Side-chain replacements in a minibinder against an ABM domain protein

The binder covers a surface formed by helices, strands and a loop of an ABM domain-containing protein from Venturiales. Aromatic side chains and prolines lie there alongside charged residues. The binder is an 82-residue miniprotein with four helices. All structures and binding effects described here are predicted by computation, and none has been measured.

Target sequence: MSLDPNSLVYVVAQLKVAPGKLDEVLGGFTEMASKVEAGEPGCLSYQYFYNEKDGELAVFEIYKDMAAVEAHRNSEHFKEATGARSEGLFTEPPKFSILQRKGGFRRF

Starting binder: VSRKRRDFAEAFGLAWQHGYSTDPADRARIGLEILRILSRHRGDAEVAELARAILRAMKPNGPATYDDFVREHRRDIRALLR

A model of the two together, with the target as the first chain:
Amino acid sequence: MSLDPNSLVYVVAQLKVAPGKLDEVLGGFTEMASKVEAGEPGCLSYQYFYNEKDGELAVFEIYKDMAAVEAHRNSEHFKEATGARSEGLFTEPPKFSILQRKGGFRRF
Amino acid sequence: VSRKRRDFAEAFGLAWQHGYSTDPADRARIGLEILRILSRHRGDAEVAELARAILRAMKPNGPATYDDFVREHRRDIRALLR
Repeated sequence: MSLDPNSLVYVVAQLKVAPGKLDEVLGGFTEMASKVEAGEPGCLSYQYFYNEKDGELAVFEIYKDMAAVEAHRNSEHFKEATGARSEGLFTEPPKFSILQRKGGFRRF
Repeated sequence: VSRKRRDFAEAFGLAWQHGYSTDPADRARIGLEILRILSRHRGDAEVAELARAILRAMKPNGPATYDDFVREHRRDIRALLR
């Protein structure tokens, strides 16, 4: 069964990694991605990317619907990762865009 | 870990929660909780900088609710940012 891409919810998050904290941040996202894959069937894709020039980490997330987004933010692994464990890892709170697809293509 | 650092971490996590929320009432409750936490440290320059960073993140996440929030809590926000 294929999902209609125009009915999905896309999230882009941007985070500023604090100096010297990249390895710890990437380890945290490795753990987060693993738990999301195992525990959130409504999350269809969860990828993170890093721009070394700007010290910016971007997270690209795809969800079946807004209920799946709510499940993500209410999960214990999300609350653990975004609480005290995140202290000192980022210089700013993340910026989010919650998006609907308006066009384009994807080969893979 | 000091109470200020714990409060910073809690406010930061709530700002993260705000970013995923799509319910205007929930966003308002989260924003108010952040204000309550940070106001414990009013007068601290580091708290003011965190508050500015949080407000910058809240605006693009929900512009309509952001304007209402800032208007509704103007006095408390101004006092915190001084």

Each trial makes one or more replacements in the reference, the best design so far, which is initially the starting binder.

Trial 1. F12→M replaces a ring in binder helix 1 that rests against target loop residues F90, E92, P93 and P94. Predicted binding is about the same, so the reference stands. Methionine reaches only E92 and P93, while binder Y20 gains contact with target V69. A flexible nonpolar chain apparently covers enough of the loop to substitute.

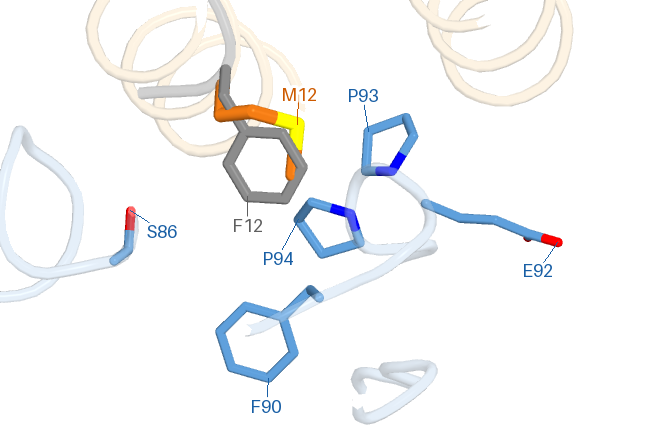
F12→M beside target S86, F90, E92, P93 and P94, with the old side chain gray, the new one orange and target residues blue. These views use one predicted model apiece and draw its polar contacts as dashes; a bond that most other predictions lack is treated as absent in the text.

Trial 2. In binder helix 3, P60→A replaces a proline that only grazes target F96. The replacement is predicted to boost binding and enters the reference. Alanine lies against target K95, and binder Y20 gains contact with target V69. Alanine also suits a helix better than proline, which may help this segment settle against the target strand.

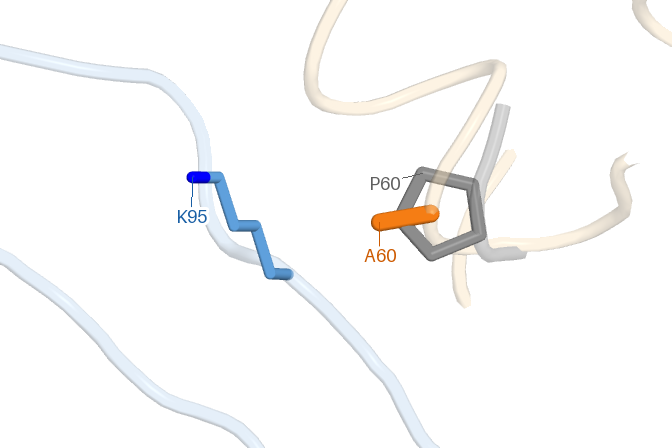
P60→A beside target K95.

Trial 3. F12→L, Q17→I and N61→Q come together. Binder F12 covers the target loop, Q17 hydrogen-bonds to target R73 and touches F78, and N61 hydrogen-bonds to the backbone of target F96. The combination is predicted to diminish binding and is dropped. L12 keeps only target E92 and P93, I17 touches R73 and F78 without hydrogen bonds, and Q61 scarcely reaches the target. Binder Y20 also loses its hydrogen bond to target H72. Lost polar bonds are a plausible cause, though no single replacement can be blamed.

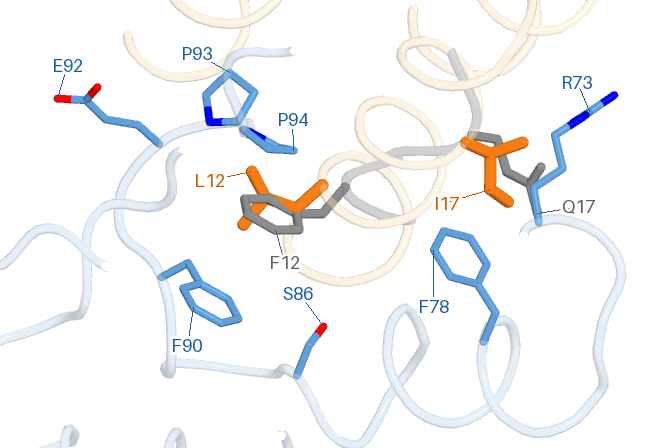
F12→L and Q17→I with target R73, F78, F90, E92, P93 and P94.

Trial 4. Q17→N shortens the helix 1 amide beside target R73 and F78. It comes with two helix 3 replacements: A48→R, at a position with no steady target contact, and A53→L, at one touching target P93. Together they are predicted to boost binding, and all are carried forward. N17 keeps glutamine's interactions, nestles against target R73 and adds a hydrogen bond to it from its own backbone. R48 stays free of the target, L53 meets target E92, and binder A60 loses target K95. The closer fit to R73 may explain the gain, but this trial does not isolate it.

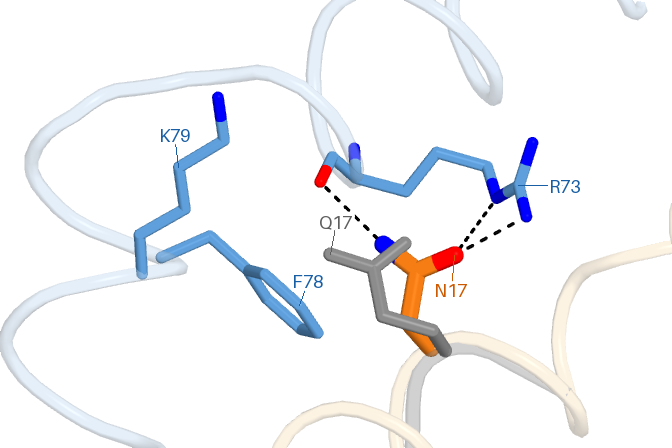
Q17→N with target R73, F78 and K79.

Trial 5. L53→A restores alanine where the binder's leucine touches target E92. This reversal is predicted to boost binding, giving a new reference. Alanine still touches E92, while binder N61 gains a hydrogen bond to the backbone of target P94 and contacts with K95 and F96. The smaller side chain probably lets helix 3 seat better. The previous gain thus seems to come from N17, R48 or both.

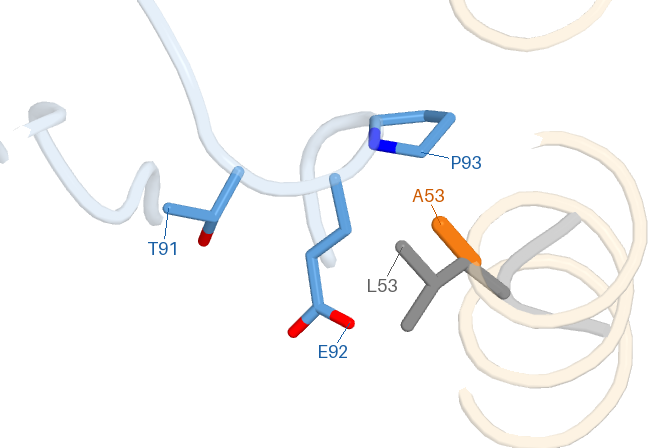
L53→A beside target T91, E92 and P93.

Trial 6. K59→R exchanges positive side chains at a binder helix 3 position with no lasting target contact. The prediction hardly moves, and lysine stays. Arginine preserves the charge and likewise finds no partner.

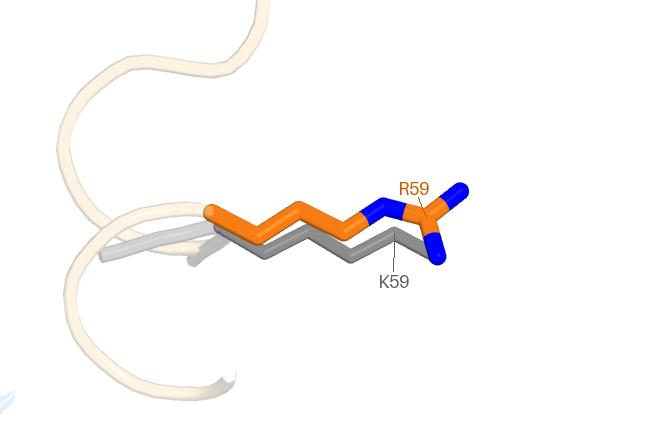
K59→R, with no target residue near enough to draw.

Trial 7. W16→K replaces the binder's helix 1 tryptophan, which sits among target L15, F78, T82, F90, P94 and F96. It is predicted to diminish binding greatly, so tryptophan is retained. Lysine keeps only T82, P94 and F96. Binder N17 also loses part of its hold on target R73, and binder R56 loses its salt bridge to target E92. A slender, charged chain presumably cannot fill this largely nonpolar pocket and is costly to shield from water.

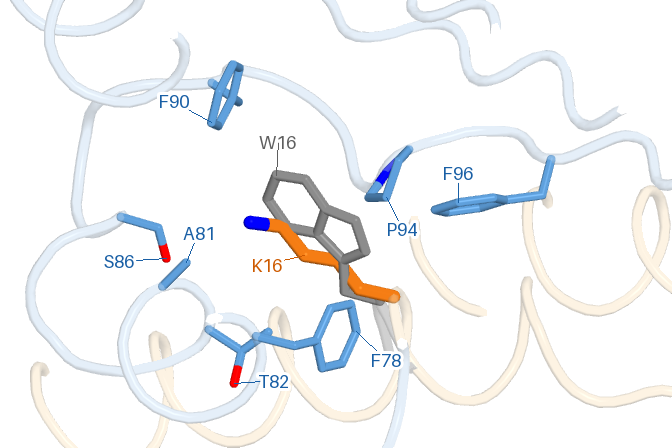
W16→K among target F78, T82, F90, P94 and F96.

Trial 8. V47→A trims a binder helix 3 residue that does not engage the target. With predicted binding essentially unchanged, the reference keeps valine. Alanine makes no steady contact either, so the interface seems indifferent to the lost bulk.

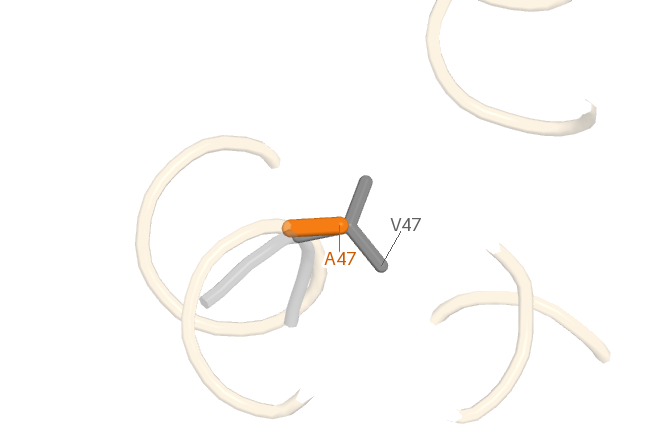
V47→A, with no target residue within drawing range.

Trial 9. In binder helix 1, H18→N replaces a histidine lacking steady target contact. Asparagine is predicted to boost binding and joins the reference. It only brushes target R73, so the contacts do not explain the gain.

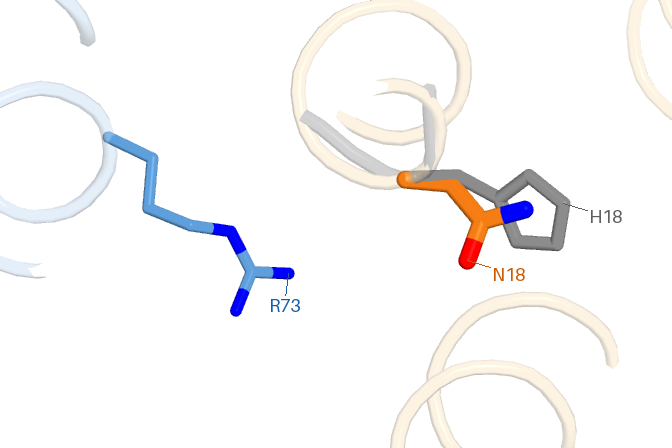
H18→N near target R73.

Trial 10. E72→R reverses a charge in binder helix 4, at a position with no target partner. Predicted binding holds level, and the replacement is set aside. Arginine also remains outside the interface, probably too distant for its charge to matter.

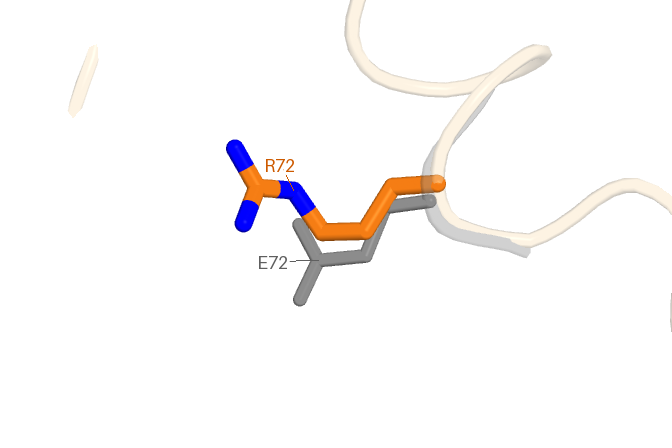
Binder E72→R, with no target residue close enough to show.

Trial 11. K59→R is tried again, now in a binder carrying N18, where the lysine still has no steady target contact. Again no real change is predicted, and K59 remains. Arginine gains no contact in this background either.

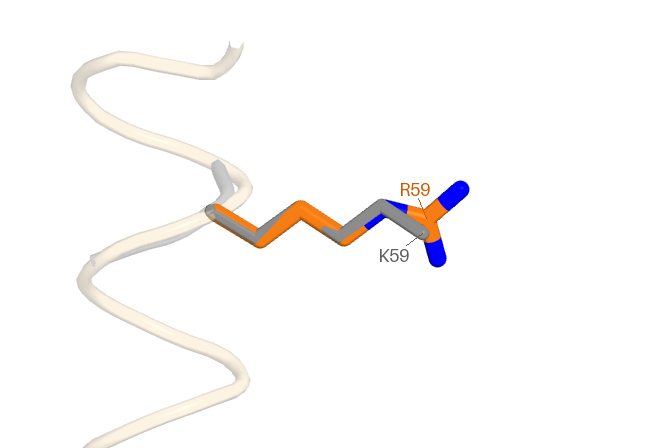
K59→R, with no target residue in range.

Trial 12. V47→A in binder helix 3 is combined with T65→V and E72→R in helix 4. None of the old residues engages the target. The result is a near tie in predicted binding, which leaves the reference in place. The new residues also lack target contacts, the likely reason for the small effect.

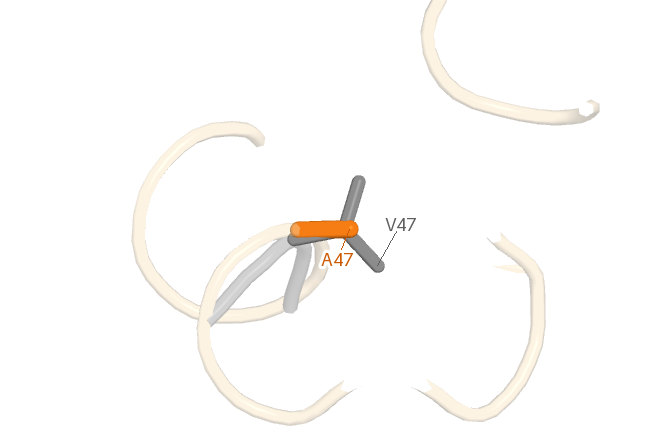
V47→A, with no target residue near enough to appear.

Trial 13. R48→A, K59→R and D68→R alter charged residues in binder helices 3 and 4, all without steady target contacts. Binding is expected to stay much the same, and none is adopted. The new residues find no partners, while binder R5 loses close packing with target E87 and binder F12 loses target F90. That R48 appears dispensable points to N17 as the useful replacement in trial 4, without proving it.

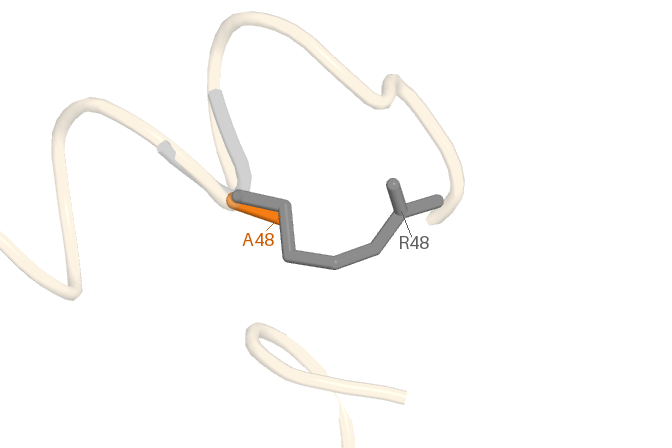
R48→A, with no target residue close enough to draw.

Trial 14. R5→K, I30→D and I54→Q span binder helices 1 to 3. R5 forms a salt bridge with target E87, I30 lightly brushes target R73, and I54 rests on target P93. The set is predicted to diminish binding sharply and is discarded. K5 touches E87 without the salt bridge, D30 only skims R73, and Q54 hardly reaches P93. Binder A9 loses target G83 and A84, and binder A57 loses P93. Making both isoleucines polar may disturb the packing of the binder's helices, but that effect cannot be separated from the lost salt bridge.

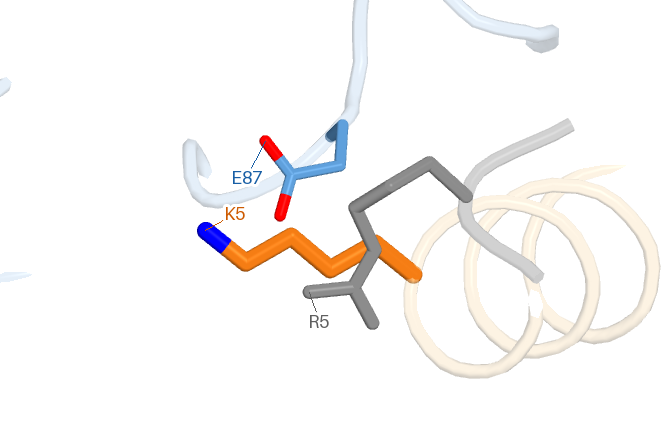
R5→K beside target E87.

Trial 15. N17→T replaces the binder asparagine that hydrogen-bonds to target R73 and lies against F78. Threonine is predicted to diminish binding, so N17 stays. Most contacts at this position survive, but the hydrogen bond to the backbone of R73 disappears, and binder F12 loses target F90. Glutamine and asparagine both make that bond, whereas threonine and isoleucine do not, suggesting that an amide supplies the necessary reach and polarity.

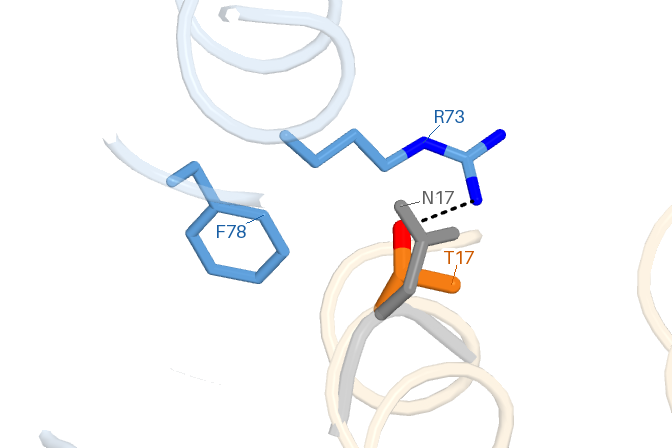
N17→T with target R73 and F78.

Trial 16. R27→K alters a binder helix 2 residue with no persistent target contact. Little difference in binding is predicted, and the reference is kept. Lysine preserves the charge and makes no steady contact. As in trial 13, binder R5 and F12 lose packing against target E87 and F90 respectively, apparently at little cost.

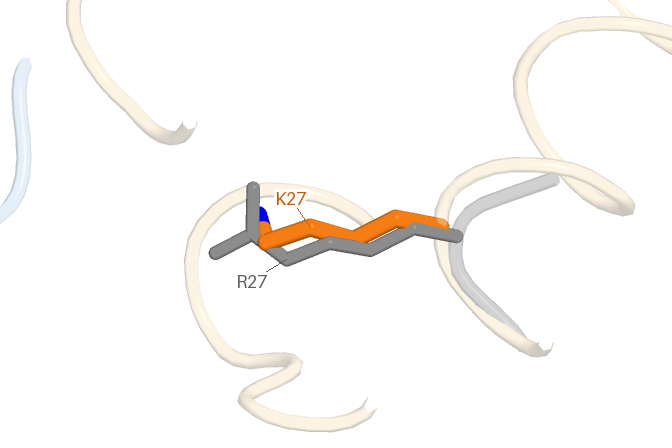
R27→K, with no target residue near enough to show.

The best design overall is the reference established in trial 9. It carries Q17→N, H18→N, A48→R and P60→A, which together are predicted to boost binding greatly over the start.

Final binder: VSRKRRDFAEAFGLAWNNGYSTDPADRARIGLEILRILSRHRGDAEVRELARAILRAMKANGPATYDDFVREHRRDIRALLR

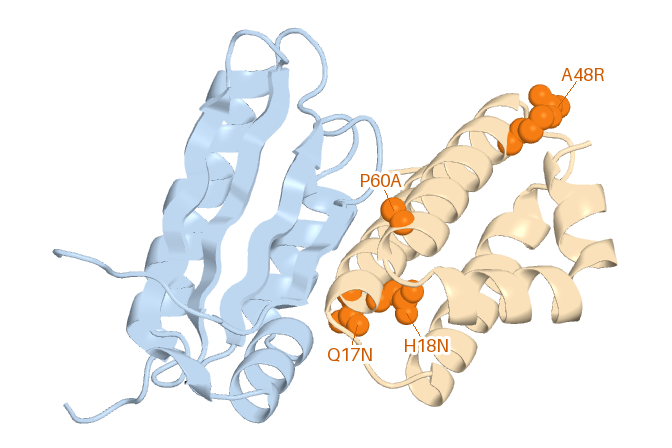
The final complex, with the target pale blue, the binder pale orange and side chains that differ from the start as orange spheres.

The predictions favor a binder whose first helix places a large aromatic residue, W16, in the target's nonpolar pocket and a short amide, N17, against target R73. Asparagine is also preferred to histidine at binder position 18, for unclear reasons, while position 12 accepts phenylalanine or methionine. Along helix 3, alanine is favored at 53 and 60, with I54 lying on target P93 and N61 bonding to the target backbone, although those two residues are replaced only in combinations.

The modelled interface also includes hydrogen bonds from binder Y20 to target E61 and H72, and salt bridges from binder R5, D26 and R56 to target E87, R73 and E92 respectively, none tested alone. The predictions argue against lysine in the tryptophan pocket, loss of the amide at 17, leucine at 53, proline at 60 and, less certainly, polar residues at 30 and 54. Replacements that stay clear of the target offer little predicted benefit.